Antibody substitutions against a Spy/CpxP family chaperone

The surface this antibody fragment covers is helical and mixes charged, polar and hydrophobic side chains. It belongs to a Spy/CpxP family protein refolding chaperone from a Xanthomonadales bacterium. All structures and binding effects described here come from computation, not experiment.

Target sequence: MKIFKTIVLLTCFIALTTTTAFANKTMIGNAMGIMQQIADLADEFNLTDQQRSDIRGVVFSYAPVLAYKANEMLNNRQLLIENNLGEDQVDETFLQEIADRQGELLSQIIVAKEHMKKEIRNVLTSDQKDFVDELFMVLIQFRLAQGS

Starting antibody: VH: EVKLHQSGAELVNPGASVKISCKAPGYNIRIYKMEWVKQRPGHGLEWIGEINAYNGVINYNEKFKDKATFTADTSSNTAYMQLSSLTSDDSAVYYCAKLSPDYWGQGTTVTVSS VL: DIELTQSPSSMYASLGERVTITCKASQDILFELNWFQQKPGKSPKTLIYHASTLLDGVPSRFSGSGSGQDYSLIISSLEFEDMGIYYCLQNLEYPFTFGGGTKLELK

Predicted starting complex, target first:
């Protein structure tokens, strides 16, 4: 059962770390659940109380920046909808400007998430890092087997 | 290239008000927040605040909240900053800017006569 | 308020020299740092945003690096047109704040 629990938790962690997770309020609730599941995995991997505190600190330091950028993306989506109300033709200039801004925000979210993951990894011992790397390789193989 | 065009230099009396315009012909001010910055020799650069023209949210630097007032006209794609109760300490170059990626206006010199 | 400390406050450098300007924040600013240049009598011109992203049209000899509290602007091979004052700006937390500037002069 630990192997199945680990696979389920890794699958949820991938969903959390995808760039679309912050653009969806339903996924914010799922992100909280995934954070709890990661905490449960920490019990099985013998994380110290200090490591757990450090990891929570890293996640909470990034949360405001990620939430800000995701909210800006939501505002821009709403602005695009409002600009198109009652219109039969696309405003190509406005569309391109919003698309460019959404691309910038998404790029910054991706970079911030990767930095957060590296800071979390740096809390770990060498043995813990090796174990996490093996779990990520299992996760990659699971995703490839699903035909994504 | 996105550019910001500010209104011209102002020479004003103490206690008066001045309103600086910032026109953004290269982008929609509802998408990007407009920032305002003060520059004086010996005092460096100071962020005054920003306006989100889409939702009307304004963030003032506490130091300037009783000095500056931001408005925007989305139909003309123009942001404004009004400075009130002017003193000699308000003599400076004022910039509008769009951050990330950013472009700066050419600056507006405000001179408060002694 | 987040304080940004630039070093050095001024420097002389020779053409072709590698120049490094540092910006230290009083707290972690999570890569939310811009670099800009100001020449005498001109408005600022942004070079780098989000710590390391070069603006379009900025020469590739400019680069940005750093993390946490410590950030650097690097000019790999100084050119005459690079003279001016360089500033950092953090845009993580209100109020946004600037470094004190670094004046770069030809030796």
């Amino acid at each position: 059962m630990k192997i199945f629990k680990t696979i389920v938790l890794l699958t949820c962690f991938i969903a959390l770390t995808t760039t679309t997770a912050f653009a969806n309020k339903t996924m914010i609730g799922n992100a909280m659940g995934i954070m709890q599941q990661i905490a449960d995995l920490a019990d099985e991997f013998n994380l110290t109380d200090q490591q757990r505190s450090d990891i929570r600190g890293v996640v909470f330091s990034y949360a405001p920046v990620l939430a800000y950028k995701a909210n800006e993306m939501l505002n821009n989506r709403q602005l695009l909808i409002e600009n198109n109300l009652g219109e039969d033709q696309v405003d190509e200039t406005f569309l391109q400007e919003i698309a460019d801004r959404q691309g910038e925000l998404l790029s910054q979210i991706i970079v911030a998430k990767e930095h957060m993951k590296k800071e979390i990894r740096n809390v770990l011992t060498s043995d813990q890092k090796d174990f996490v790397d093996e779990l990520f390789m299992v996760l990659i193989q699971f995703r490839l087997a699903q035909g994504s | 290239e996105v550019k910001l065009h500010q209104s011209g230099a102002e020479l004003v009396n103490p206690g008066a008000s001045v309103k600086i315009s910032c026109k953004a012909p290269g982008y929609n001010i509802r998408i990007y927040k407009m920032e305002w910055v003060k520059q004086r020799p010996g005092h460096g650069l100071e962020w005054i605040g920003e306006i989100n023209a889409y939702n009307g949210v304004i963030n003032y630097n506490e130091k300037f909240k009783d000095k500056a007032t931001f408005t925007a006209d989305t139909s003309s794609n123009t942001a404004y900053m009004q400075l009130s109760s002017l003193t000699s300490d308000d003599s400076a170059v004022y910039y509008c800017a769009k951050l990330s990626p950013d472009y700066w206006g050419q600056g507006t010199t405000v001179t408060v006569s002694s | 308020d987040i304080e940004l400390t630039q070093s050095p406050s001024s420097m002389y450098a020779s053409l072709g020299e590698r120049v490094t300007i540092t910006c230290k924040a009083s707290q972690d600013i999570l890569f939310e740092l811009n670099w800009f240049q100001q020449k005498p009598g001109k408005s600022p011109k942004t070079l780098i945003y989000h710590a390391s992203t070069l603006l379009d049209g900025v020469p590739s000899r400019f680069s940005g690096s750093g993390s946490g509290q410590d950030y650097s602007l690097i000019i790999s091979s100084l050119e005459f047109e690079d003279m001016g004052i360089y500033y950092c700006l953090q845009n993580l937390e209100y109020p946004f704040t600037f470094g004190g500037g670094t004046k770069l002069e030809l030796k």

Residues are numbered sequentially along each chain, and antibody residues are marked heavy or light. The starting design, which has no reliably modelled pose, is the first lead.

Round 1. What does heavy N55G, in CDR-H2, do to predicted binding? It leaves it essentially unchanged. Glycine removes the amide side chain and allows more backbone flexibility, but makes no consistent contact with the target. The starting design remains the current lead.

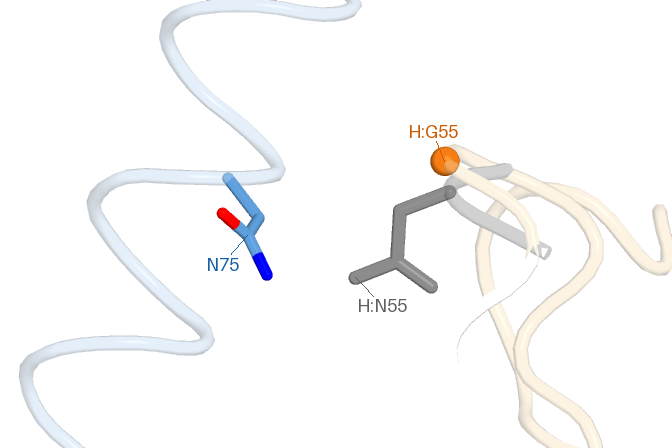
Heavy N55G is shown with target N75, with the old side chain gray, the new one orange and target residues blue in all close-ups. Here and below, any dashes link polar atoms that lie close in one sampled model; the description keeps to bonds found in a majority of the models.

Round 2. How does heavy Y32F/light L30N, in CDR-H1 and CDR-L1, compare? The pair ranks worse and is dropped. One substitution removes a hydroxyl, and the other turns a hydrophobic side chain polar. Neither design has a dependable pose, so contacts cannot explain the loss or assign it to either change.

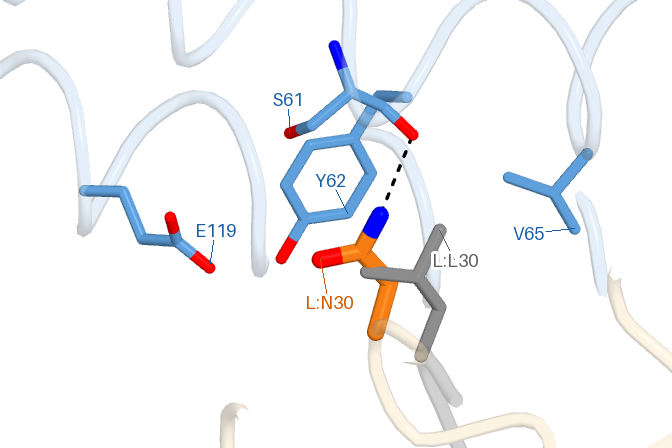
Light L30N is shown with target S61, Y62, V65 and E119.

Round 3. What follows from heavy N28T/R30L, both in CDR-H1? Predicted affinity stays about the same. The loop exchanges an amide for a hydroxyl and loses a positive charge, yet its placement on the target remains uncertain. Neither substitution is kept.

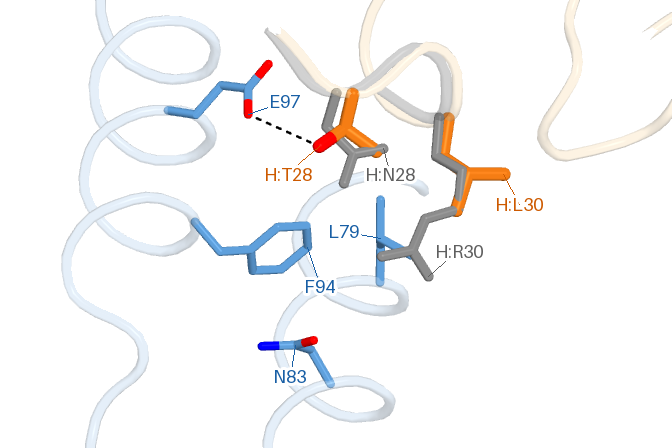
Heavy N28T/R30L is shown with target L79, N83, F94 and E97.

Round 4. How does heavy L99E/light F31L, in CDR-H3 and CDR-L1, fare? Predicted binding is greatly improved, and this becomes the current lead. A defined pose emerges, in which heavy E99 forms a salt bridge with target R101 and light L31 rests against target V111 and H115. Pairing opposite charges at one site and fitting a smaller hydrophobic group at another could both help, though this round cannot separate their contributions.

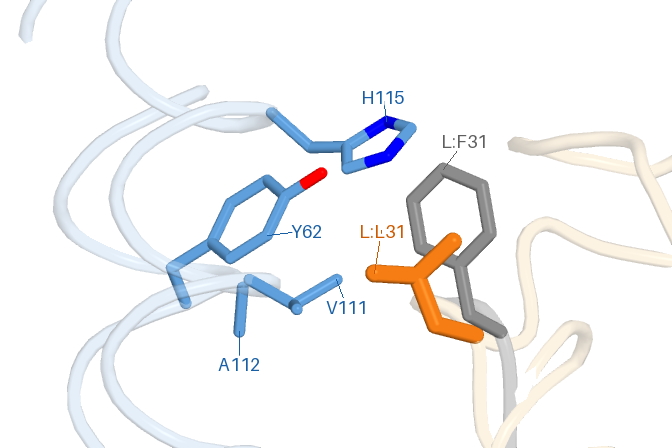
Light F31L is shown with target Y62, V111, A112 and H115.

Round 5. What is the effect of heavy I31K/light E32I, in CDR-H1 and CDR-L1? Predicted affinity decreases sharply, and the lead stands. In the lead, heavy I31 nestles among target F94, E97, I98 and R101, while light E32 touches target V65 and forms a salt bridge with target K69. The variant puts a charge into a partly hydrophobic site, removes the partner of K69 and has no reliable pose. Either change, or both, could be responsible.

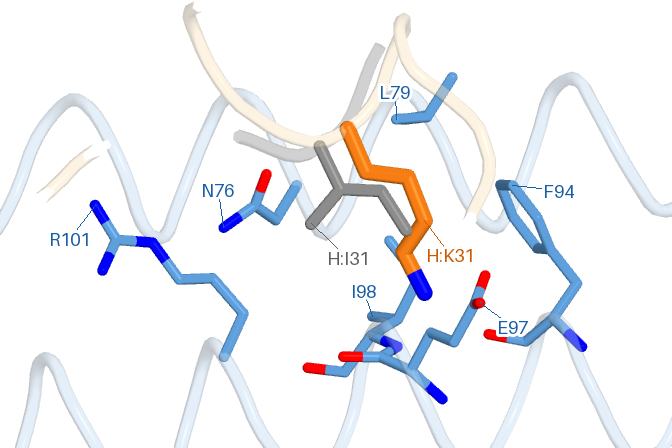
Heavy I31K, overlaid on the earlier design's pose, is shown with target N76, L79, F94, E97, I98 and R101.

Round 6. What happens with heavy I31F alone? It ranks far worse and is set aside. The isoleucine's packing against target F94, E97, I98 and R101 gives way to an uncertain pose. Phenylalanine is hydrophobic too, so the site probably selects for size and shape, with a compact branched chain fitting better than a ring or a long, charged chain.

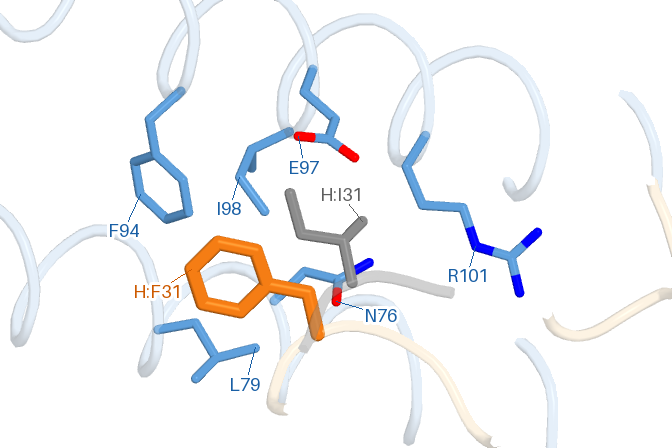
Heavy I31F is shown with target N76, L79, F94, E97, I98 and R101.

Round 7. Where does light L30K, in CDR-L1, leave predicted binding? It is about unchanged, so the lead stays. Leucine lies against target Y62, whereas lysine packs against both Y62 and S61 and hydrogen-bonds to the serine. Elsewhere, hydrogen bonds appear from the heavy N28 backbone to target E97 and from heavy E99 to target Y68, and heavy Y54 meets target N75. These added contacts bring no clear predicted gain.

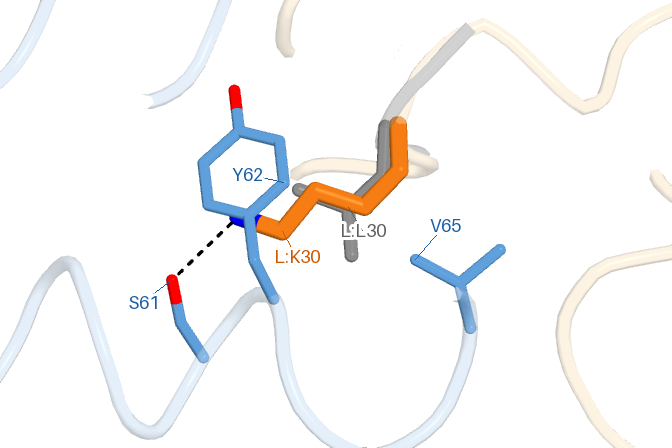
Light L30K is shown with target S61, Y62 and V65.

Round 8. How does light L30I compare with the current lead? It ranks better and is carried forward. Where leucine reaches only target Y62, isoleucine lies across target S61, Y62 and V65. The two side chains are the same size, so branching nearer the backbone probably suits this patch. Lysine also reaches S61, but of the three only isoleucine adds hydrophobic packing with V65.

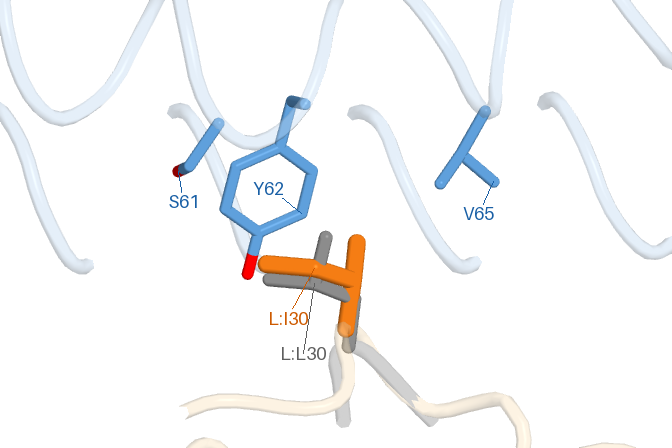
Light L30I is shown with target S61, Y62 and V65.

Round 9. What does heavy Y27F, in CDR-H1, do? The ranking hardly moves, and the substitution is not kept. Either ring only grazes target E97, so the tyrosine hydroxyl appears to contribute little. A hydrogen bond between heavy Y32 and target E104 disappears without an evident cost.

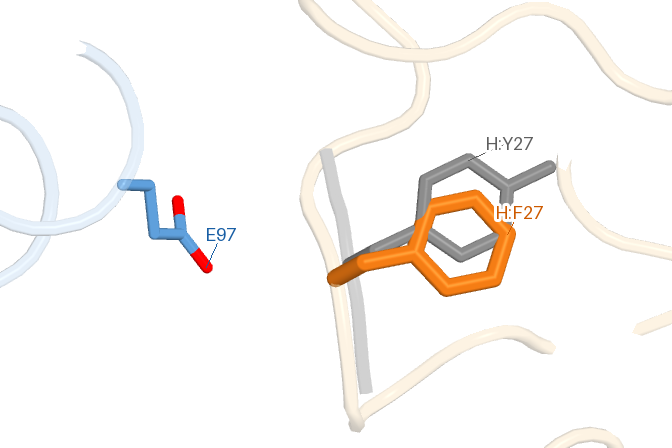
Heavy Y27F is shown with target E97.

Round 10. What comes of light Y49E, in the framework beside CDR-L2? It is computed to be unfavorable, leaving the lead in place. Tyrosine just brushes target E104 and Q108, while glutamate brings a negative charge close to E104. Heavy D102 is no longer near that same target acid, but one potential repulsion has replaced another. The new charge, the missing ring or both may account for the result.

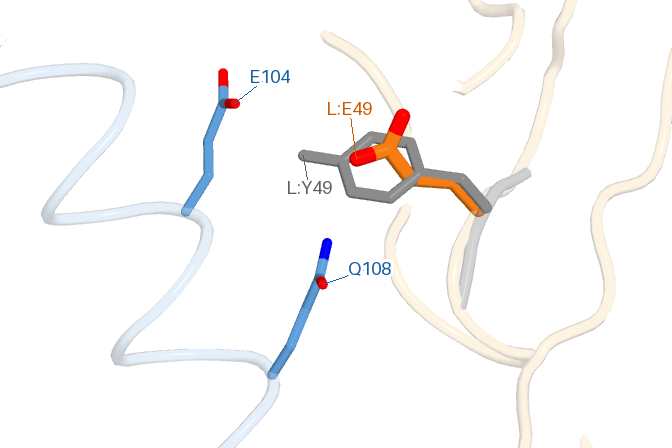
Light Y49E is shown with target E104 and Q108.

Round 11. And what of light Y49L? Predicted binding is reduced, and the tyrosine stays. Leucine makes no lasting target contact. Heavy D102 again ceases to lie near target E104, but light L31 loses its packing against target V111 and A112. Since both an acidic and a neutral replacement rank worse, the tyrosine may help position the neighboring loops despite its slight direct contact.

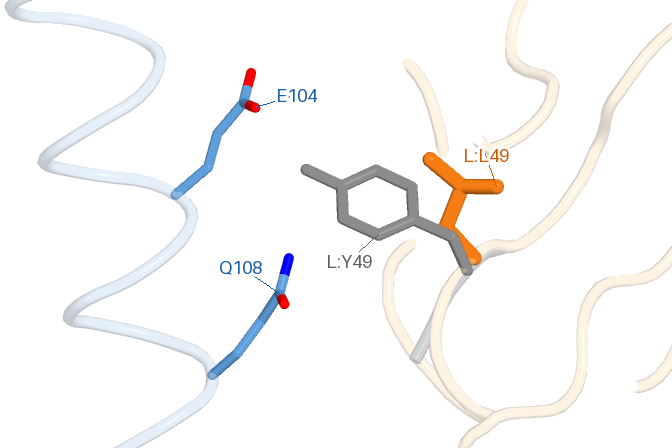
Light Y49L is shown with target E104 and Q108.

Round 12. How does heavy Y54R, in CDR-H2, affect the design? Predicted affinity increases, making this the current lead. Tyrosine hydrogen-bonds to target Q78 and E82 and packs against L79 and E82 on the same helix. Arginine gives these up for a salt bridge with target E72 and packing against target N75. Its long, positively charged side chain reaches a different acid, and that pairing apparently outweighs the lost contacts.

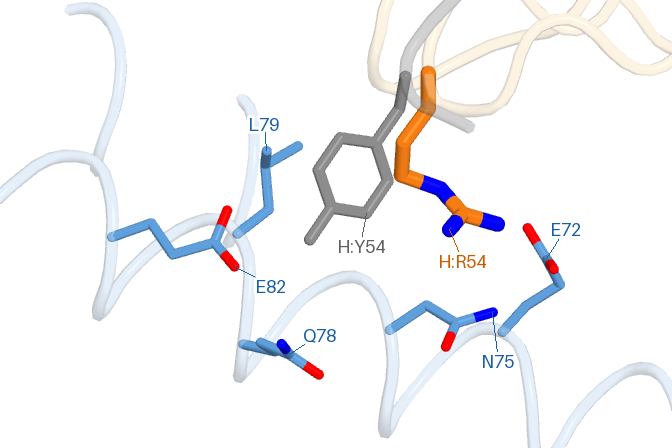
Heavy Y54R is shown with target E72, N75, Q78, L79 and E82.

Round 13. What is the outcome of light L31E, in CDR-L1? It is computed to be strongly unfavorable and is not adopted. Leucine covers target V111, A112 and H115. Glutamate still touches H115 and gains hydrogen bonds to it and to target Y62, but leaves V111 and A112 and sits near the negative charge of target E119. The hydrogen bonds probably cannot repay the lost hydrophobic packing and added repulsion.

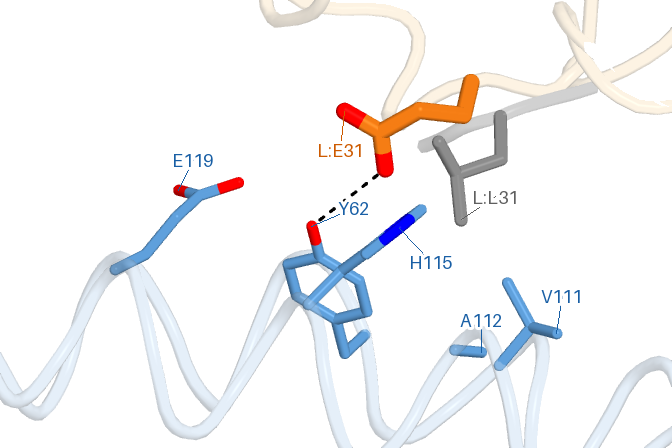
Light L31E is shown with target Y62, V111, A112, H115 and E119.

Round 14. How does heavy G26E, in CDR-H1, rank? It comes out roughly level with the current lead, which is retained. Glycine and glutamate alike make only glancing contact with target E97. The position seems peripheral enough to tolerate an added negative charge.

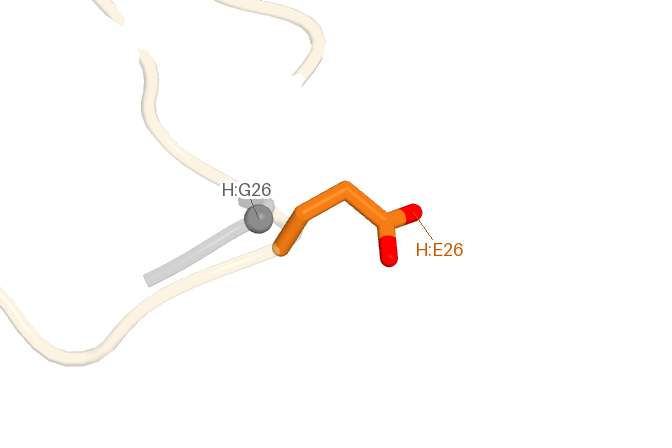
Heavy G26E is shown with no target residue close enough to be drawn.

Round 15. What does heavy E99W, in CDR-H3, bring? It ranks worse and is dropped. The salt bridge with target R101 disappears, and tryptophan finds no stable target contact. Heavy S100 gains hydrogen bonds to target Q108 and, through its backbone, to target R101. Light Y49 gains one to target E104, while heavy Y32 loses both its hydrogen bond and its packing there. This rearrangement does not appear to compensate, which supports a role for the glutamate first introduced in round 4.

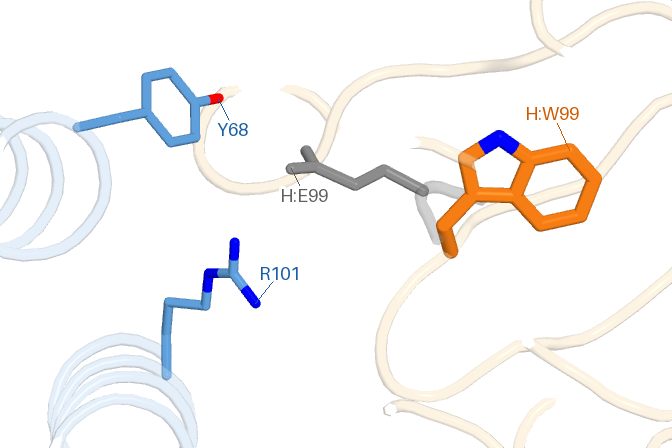
Heavy E99W is shown with target Y68 and R101.

The best design overall is the lead from round 12, carrying heavy Y54R/L99E and light L30I/F31L. It ranks far better than the start, and its interface is predicted with confidence.

Final antibody: VH: EVKLHQSGAELVNPGASVKISCKAPGYNIRIYKMEWVKQRPGHGLEWIGEINARNGVINYNEKFKDKATFTADTSSNTAYMQLSSLTSDDSAVYYCAKESPDYWGQGTTVTVSS VL: DIELTQSPSSMYASLGERVTITCKASQDIILELNWFQQKPGKSPKTLIYHASTLLDGVPSRFSGSGSGQDYSLIISSLEFEDMGIYYCLQNLEYPFTFGGGTKLELK

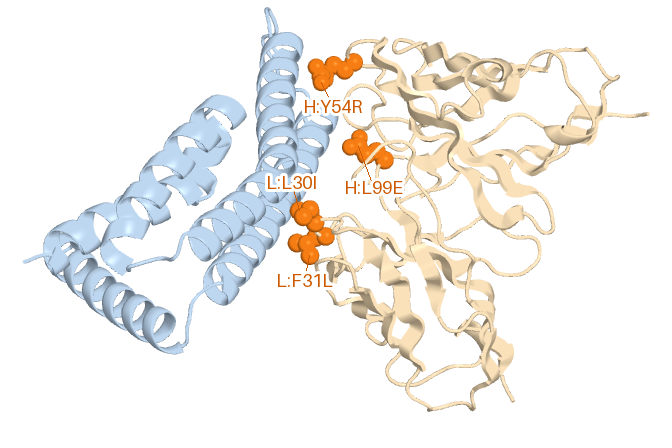
The final complex is shown with the target pale blue, the antibody pale orange and the side chains that differ from the start as orange spheres.

What does this target want from a binder? The predictions favor branched hydrophobic side chains at three sites: heavy I31 against target F94, E97, I98 and R101; light I30 against target S61, Y62 and V65; and light L31 against target V111, A112 and H115.

They also favor complementary charges, with heavy R54 facing target E72 and heavy E99 facing target R101. Light E32 pairs with target K69, although it is never varied alone. Further modelled support comes from heavy R30 on target L79, heavy Y32 on target R101 and E104, heavy K33 on target Y68, and light H50 on target Q108 and V111. Tyrosine is preferred at light 49, while heavy 26 and 27 tolerate the changes tried.

The predictions argue against the bulky rings tried at heavy 31 and 99, and against acids at light 31 and 49, near target E119 and E104. Light D28 also remains close to target E119, a possible repulsion left untested. Extra hydrogen bonds are no guarantee of better predicted binding, especially when they come at the cost of hydrophobic packing or a salt bridge.